User: The target is the WbuC N-terminal domain-containing protein, a cupin fold metalloprotein from Candidatus Pacearchaeota.

Target sequence: MRFEDSDLFELIEQARNSDRRRAHKALHPPEHQGIRGLLMGVVEGSYVQPHMHPTRGKNEMLVPLNGRFTVVYFDTEGRVTEHLDVSRKGDGDSMFAEVPDRTYHTVIFPGPTLMLEMSRGPYNPKTDKEFALWAPSERDSRQDIDGYIESLKSQIGMALS

Starting minibinder: DDDDDDDDDDDEDDDEAWERLMQSLKKLLRVNPVDSIEDLLELILLLMSNPRMEAEFGFDDDGNAVLSFRPFDDDDDDDDADTIVFRRRRR

This is the structural model for those sequences.
Amino acid sequence: MRFEDSDLFELIEQARNSDRRRAHKALHPPEHQGIRGLLMGVVEGSYVQPHMHPTRGKNEMLVPLNGRFTVVYFDTEGRVTEHLDVSRKGDGDSMFAEVPDRTYHTVIFPGPTLMLEMSRGPYNPKTDKEFALWAPSERDSRQDIDGYIESLKSQIGMALS
Amino acid sequence: DDDDDDDDDDDEDDDEAWERLMQSLKKLLRVNPVDSIEDLLELILLLMSNPRMEAEFGFDDDGNAVLSFRPFDDDDDDDDADTIVFRRRRR
Repeated sequence: MRFEDSDLFELIEQARNSDRRRAHKALHPPEHQGIRGLLMGVVEGSYVQPHMHPTRGKNEMLVPLNGRFTVVYFDTEGRVTEHLDVSRKGDGDSMFAEVPDRTYHTVIFPGPTLMLEMSRGPYNPKTDKEFALWAPSERDSRQDIDGYIESLKSQIGMALS
Repeated sequence: DDDDDDDDDDDEDDDEAWERLMQSLKKLLRVNPVDSIEDLLELILLLMSNPRMEAEFGFDDDGNAVLSFRPFDDDDDDDDADTIVFRRRRR
């Protein structure tokens, strides 16, 4: 399978036009048993509610194809335990991020980013995610969401908006 | 179907496949052998599609980035040479 640059950057434009500030393309159907890929275009301020994957072995690998992002990890009470600045250029902490199963995490996007998320199949929407109750939902007001994102940035020493 | 012992065996094989893929991906990303997003994504997708093959990454005599696969065999049969699945000139 091969993608053209124009197709990849169309995901960024779709993200700009999206209320969630991101767009995705699943590379495999939900029933795929092997390694699954999700291609994502994301713009600044996209909010991924902190969550974890409770099923054993549902680790994730996050790879920036263009741009950069910061992964933030949490304990079960919502305290930040670690963060990882991820960049294709190698000028951050890493060129990829691993997320273990059963680990609360989110991702902060400082600008337009094209990334690949890899995980183990199959995908079951009923059991895939456990959302953190100590964080705003994606349905909360944009004002509450932005305030939370800015709080996380402050905690990890990231530039505020 | 949901309680077969074969599911447990498949879990161990899947754990190994995941670990092998992660090692291959880390090597690929650290080497950074190609210039374009399209080529990098193609290499990653090839690795993802063949998690149970031994991946070998390198460069040929002309400096092209090459990815090849070989089956995991204990005697390393040289008669069944590596299958090249990616070749791209660096820019």

All structures and binding outcomes here are computed, not measured.

The first trial swaps the binder's aspartate 15 to serine, leucine 41 to methionine and isoleucine 44 to glycine. On the target, Asp15 pairs with Arg56 and Arg120, Leu41 touches Phe3 and Leu39, and Ile44 touches Leu116. What happens?

Expert: The variant is expected to be a much weaker binder, with no reliable placement on the target. Serine removes a charge and glycine a nonpolar side chain, and either could matter. The starting design remains the parent, the best so far.

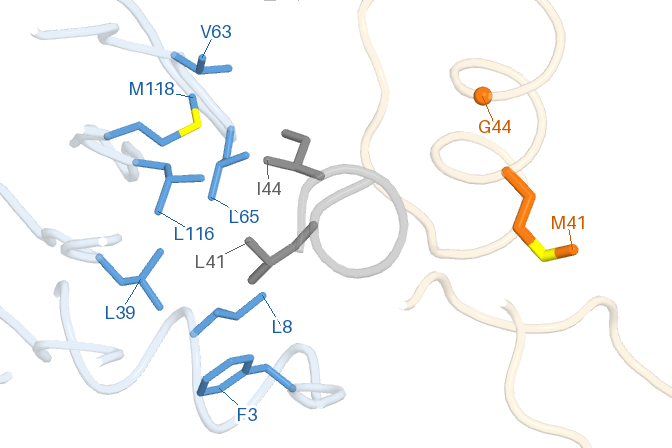
Leucine 41 to methionine and isoleucine 44 to glycine are overlaid on the parent's pose, old side chains gray and new ones orange, with target residues including Phe3, Leu39 and Leu116 blue. These views use one predicted model apiece and draw its polar contacts as dashes; only those that persist from model to model count as bonds in the text.

User: What about methionine 22 to tyrosine, glutamate 38 to asparagine and glutamate 42 to isoleucine? Met22 touches target Met61, Glu38 lies against the acidic Glu4 and Asp5, and Glu42 pairs with Arg2.

Expert: These swaps are predicted to diminish binding sharply, leaving the pose uncertain. Isoleucine cannot keep the salt bridge, and tyrosine may fit poorly against Met61.

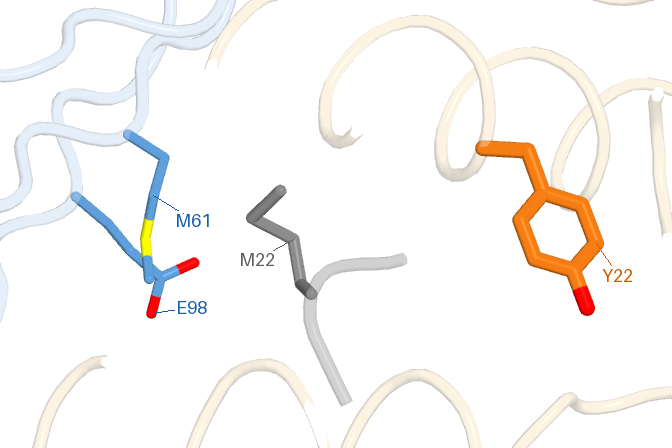
Methionine 22 to tyrosine is overlaid on the parent's pose near target Met61 and Glu98.

User: Next come glutamate 38 to tyrosine, aspartate 39 to glutamine and methionine 48 to tryptophan. Glu38 hydrogen-bonds to target Asp5's backbone, Asp39 pairs with Arg2, and Met48 touches Ile35 and Met118.

Expert: A much weaker binder is expected. Tyr38 keeps that hydrogen bond and reaches target Phe3, but neither Gln39 nor Glu42 pairs with Arg2. Trp48 moves to target His28 and His32, perhaps being too bulky for methionine's spot.

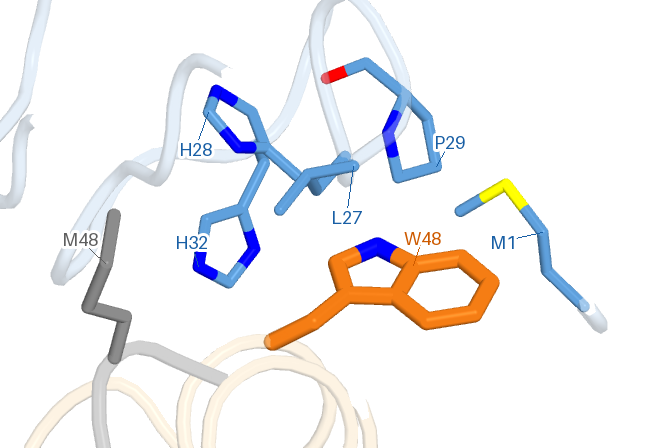
Methionine 48 to tryptophan appears near target His28 and His32, with the parent overlaid on the new pose.

User: And leucine 21 to valine, glutamate 38 to aspartate and methionine 48 to serine? Leu21 and Met48 both touch target Ile35, while Glu38 adjoins Glu4 and Asp5.

Expert: This set is predicted to diminish binding greatly. Val21 and Ser48 still touch target Ile35, but Ser48 misses Met118, and Asp38 loses the hydrogen bond to Asp5. Shorter side chains may loosen the fit. The binder's Asp11 and Asp15 also lose their salt bridges to target Arg56.

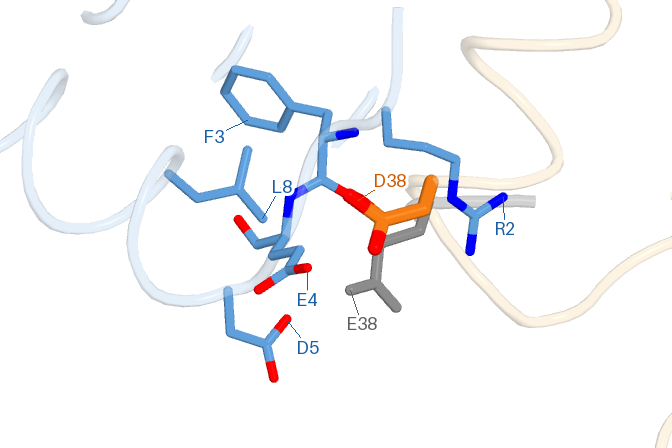
Glutamate 38 to aspartate is shown near target Phe3, Glu4 and Asp5.

User: Suppose we swap asparagine 32 to phenylalanine, isoleucine 44 to leucine and methionine 48 to arginine. Asn32 grazes target Arg88, Ile44 touches Leu116, and Met48 touches Ile35 and Met118.

Expert: That is expected to be a far weaker binder, without a trustworthy pose. Arginine brings charge to a greasy patch, a plausible cost, though the other swaps may contribute.

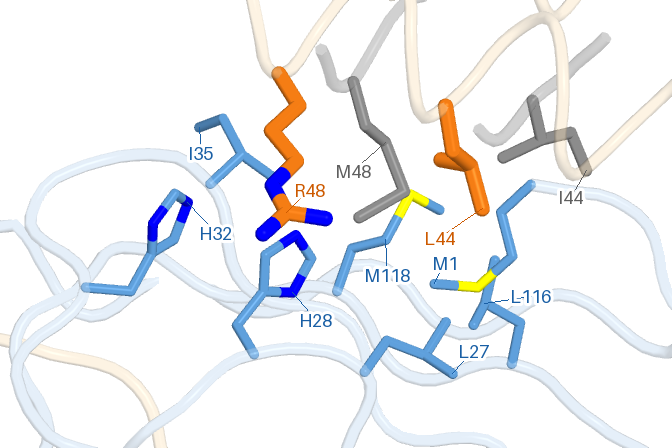
Methionine 48 to arginine and isoleucine 44 to leucine are overlaid on the parent's pose near target Ile35, Leu116 and Met118.

User: How about serine 36 to asparagine, isoleucine 44 to asparagine and leucine 45 to tyrosine? Ser36 has no lasting contact, Ile44 meets target Leu116, and Leu45 meets Met1 and Phe3.

Expert: Together they are predicted to diminish binding severely, and no dependable pose emerges. Asn44 would put a polar amide against a leucine, and Tyr45 may crowd its neighbors.

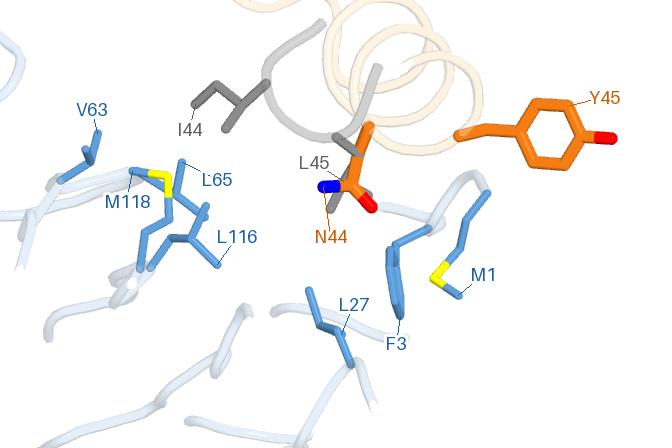
Isoleucine 44 to asparagine and leucine 45 to tyrosine are overlaid on the parent's pose near target Met1, Phe3 and Leu116.

User: This trial has aspartate 11 to asparagine, lysine 26 to leucine and leucine 41 to glycine. Asp11 pairs with target Arg56, Lys26 touches Phe96 and pairs with Glu98, and Leu41 touches Phe3 and Leu39. The result?

Expert: It is expected to be a much weaker binder, with its position unresolved. The swaps remove charges used in salt bridges, while glycine probably leaves a cavity and destabilizes the helix.

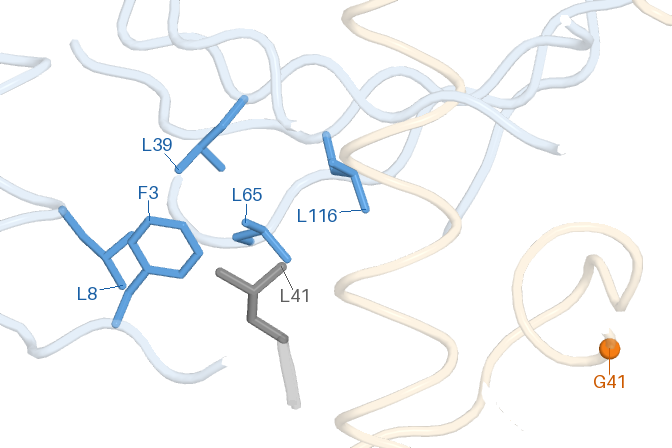
Leucine 41 to glycine is overlaid on the parent's pose near target Phe3 and Leu39.

User: What of aspartate 11 to glutamate, leucine 25 to histidine and isoleucine 37 to histidine? Asp11 pairs with target Arg56, Leu25 touches Met61 and Met118, and Ile37 sits among Leu8, Phe9, Leu65 and Asn66.

Expert: The swaps are predicted to diminish binding heavily, with no convincing pose. Glutamate preserves the charge, so the polar histidines on largely nonpolar surfaces seem likelier causes.

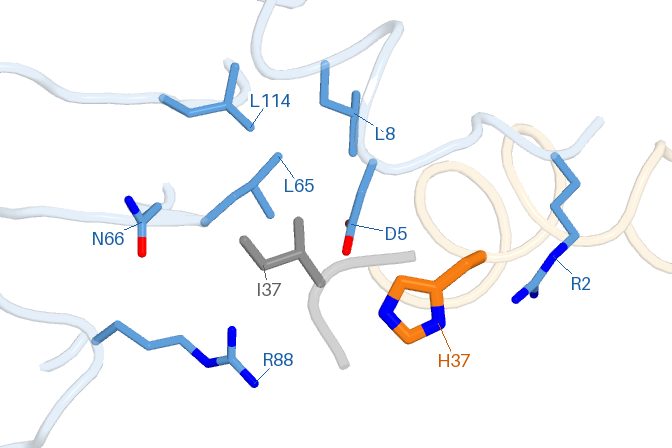
Isoleucine 37 to histidine is overlaid on the parent's pose near target Leu8, Leu65 and Asn66.

User: Now take leucine 29 to serine and leucine 41 to tyrosine. Leu29 rests on target Val63 and Phe96, and Leu41 on Phe3 and Leu39.

Expert: Expect a far weaker binder that cannot be placed with confidence. Serine gives up nonpolar surface, and tyrosine may be the wrong shape for leucine's niche.

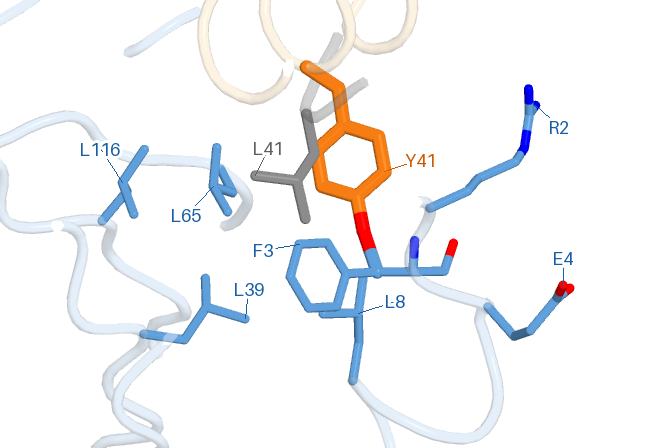
Leucine 41 to tyrosine is shown near target Phe3, Leu8 and Leu39.

User: What about isoleucine 37 to proline and glutamate 38 to serine? Ile37 touches target Leu8, Phe9, Leu65 and Asn66, and Glu38 lies against Glu4 and Asp5.

Expert: The pair is predicted to boost binding and becomes the parent. Pro37 trades target Leu8 for Leu114, and Ser38 hydrogen-bonds to Asp5 through both backbone and side chain. The binder's Leu41 gains target Leu8 and Leu116, and its Arg91 pairs with Asp5, although its Asp39 loses Arg2. Proline suits a helix's start, and serine is small and avoids repelling the acids. Charge removal alone seems insufficient, given the asparagine and tyrosine variants, and neither swap is tested separately.

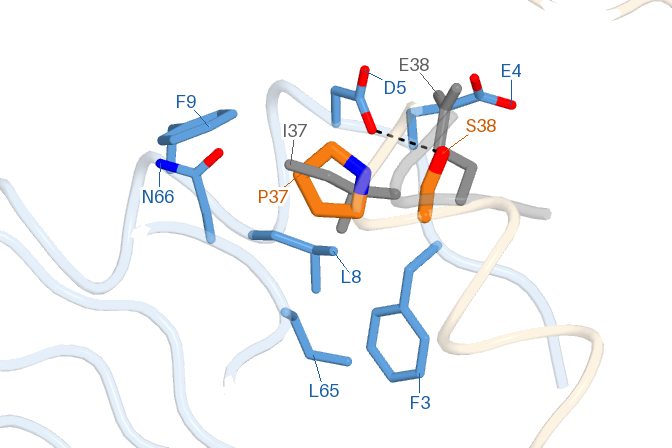
Isoleucine 37 to proline and glutamate 38 to serine are shown near target Glu4, Asp5, Phe9 and Leu65.

User: From that parent, how do leucine 29 to alanine and glutamate 42 to isoleucine fare? Leu29 touches target Val63 and Phe96, and Glu42 pairs with Arg2.

Expert: They are predicted to diminish binding greatly, with no credible pose. Both shrinking Leu29 and neutralizing Glu42 echo earlier losses, though each always comes with other swaps.

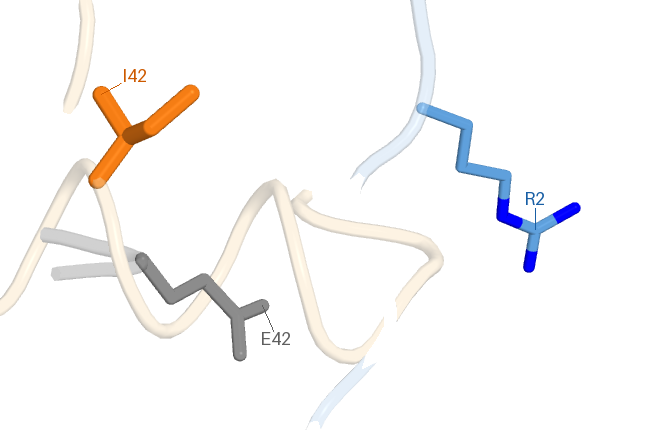
Glutamate 42 to isoleucine is shown beside target Arg2.

User: Consider tryptophan 18 to glutamine, methionine 22 to alanine and serine 38 to arginine. Trp18 spans target Ile35, Asn59 through Met61, and Met118 through Arg120. Met22 touches Met61, and Ser38 bonds to Asp5.

Expert: A much weaker binder is expected, its placement unclear. Glutamine and alanine probably leave the surface around target Met61 underfilled, and arginine cannot mimic serine's compact hydroxyl.

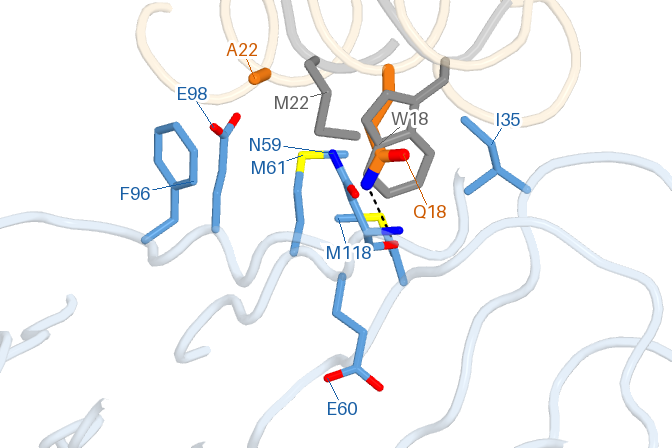
Tryptophan 18 to glutamine and methionine 22 to alanine are shown near target Ile35, Met61 and Met118.

User: And aspartate 11 to glutamate, asparagine 32 to phenylalanine and serine 38 to lysine? Asp11 pairs with target Arg56, Asn32 now hydrogen-bonds to target Arg88, and Ser38 to Asp5.

Expert: This is expected to be a weaker binder. Glu11 keeps its salt bridge, but Phe32 has no stable partner. Lys38 retains only the backbone hydrogen bond to target Asp5, and the binder's Arg91 loses Asp5 too. Precise hydrogen bonding seems to matter more here than opposite charge.

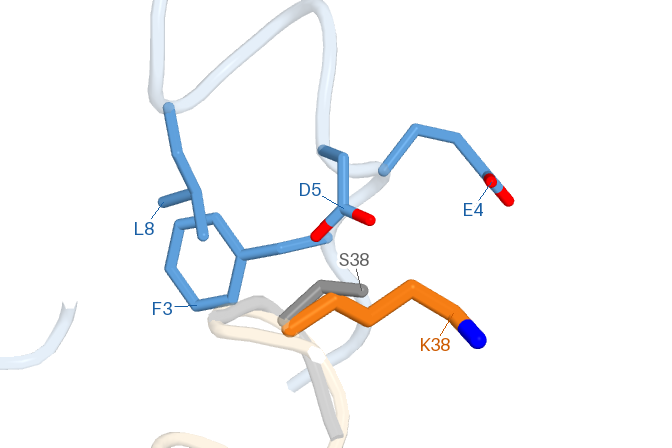
Serine 38 to lysine is shown near target Phe3, Glu4 and Asp5.

User: What follows from tryptophan 18 to phenylalanine, asparagine 32 to aspartate and arginine 91 to glutamine? Trp18 covers the patch around target Met61, Asn32 bonds to target Arg88, and Arg91 pairs with Asp5.

Expert: The combination is predicted to diminish binding. Asp32 gains a salt bridge to target Arg88, but Gln91 loses Asp5, and Phe18 reaches only Ile35 and Arg120. The smaller ring and lost salt bridges, including those of the binder's Asp11 and Lys26, likely outweigh the gain.

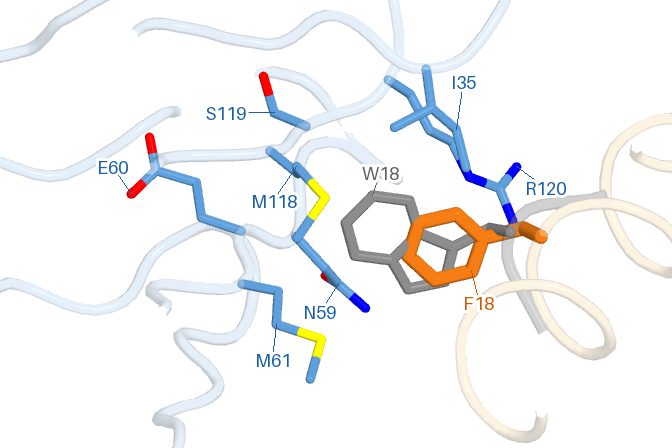
Tryptophan 18 to phenylalanine is shown near target Ile35, Met61 and Arg120.

User: How about aspartate 14 to glutamate, leucine 21 to valine and methionine 22 to arginine? Asp14 hardly reaches target Arg120, Leu21 touches Ile35, and Met22 touches Met61.

Expert: This variant is expected to be a stronger binder and becomes the parent. The longer Glu14 forms a salt bridge with target Arg120, and Val21 keeps Ile35. Arg22 lies along target Met61 and pairs with Glu98, displacing the binder's Lys26 in that role. Unlike tyrosine or alanine, arginine offers a long flexible stem and a charged tip, which may explain its fit, though no swap can be credited alone.

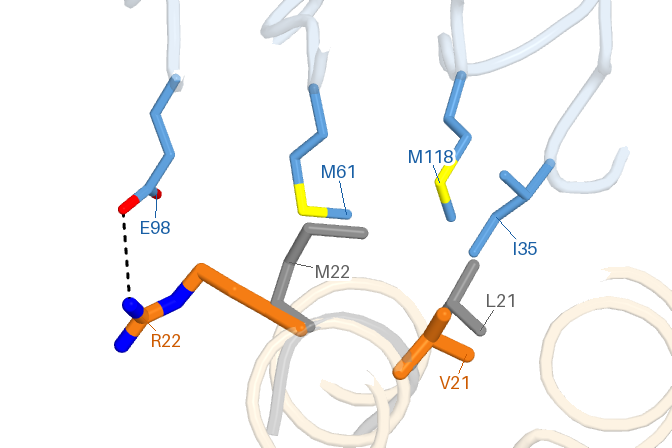
Methionine 22 to arginine and leucine 21 to valine are shown near target Ile35, Met61 and Glu98.

User: Which design is best overall, and what does this target want?

Expert: The best predicted binder carries Glu14, Val21, Arg22, Pro37 and Ser38: DDDDDDDDDDDEDEDEAWERVRQSLKKLLRVNPVDSPSDLLELILLLMSNPRMEAEFGFDDDGNAVLSFRPFDDDDDDDDADTIVFRRRRR

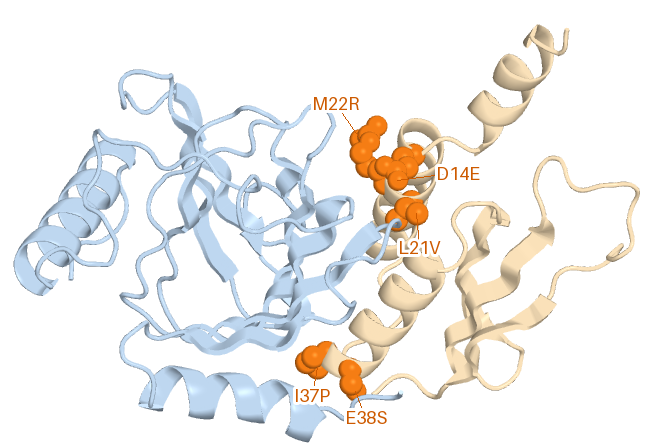
The final complex shows the target in pale blue and the binder in pale orange, with changed side chains as orange spheres.

The predictions favor a nonpolar core with matched charges around it. On one binder helix, that means a broad tryptophan at 18, valine or leucine at 21, and leucines at 25 and 29, covering target Ile35, Met61, Phe96 and Met118. On the next, it means Leu41, Ile44 and Met48 against the target's Leu39, Leu116 and Met118, preceded by Pro37 and a small hydrogen-bonding Ser38 beside target Asp5.

Around that core, they favor acids at binder positions 14 and 15 for target Arg120 and Arg56, arginine at 22 for Glu98, arginine at 91 for Asp5, and a polar residue at 32 for target Arg88. They disfavor shrinking Trp18 or Leu29, putting glycine, polar groups or extra rings in the core, and placing long or charged side chains at 38. Since every trial combines swaps, each single-position preference remains an inference.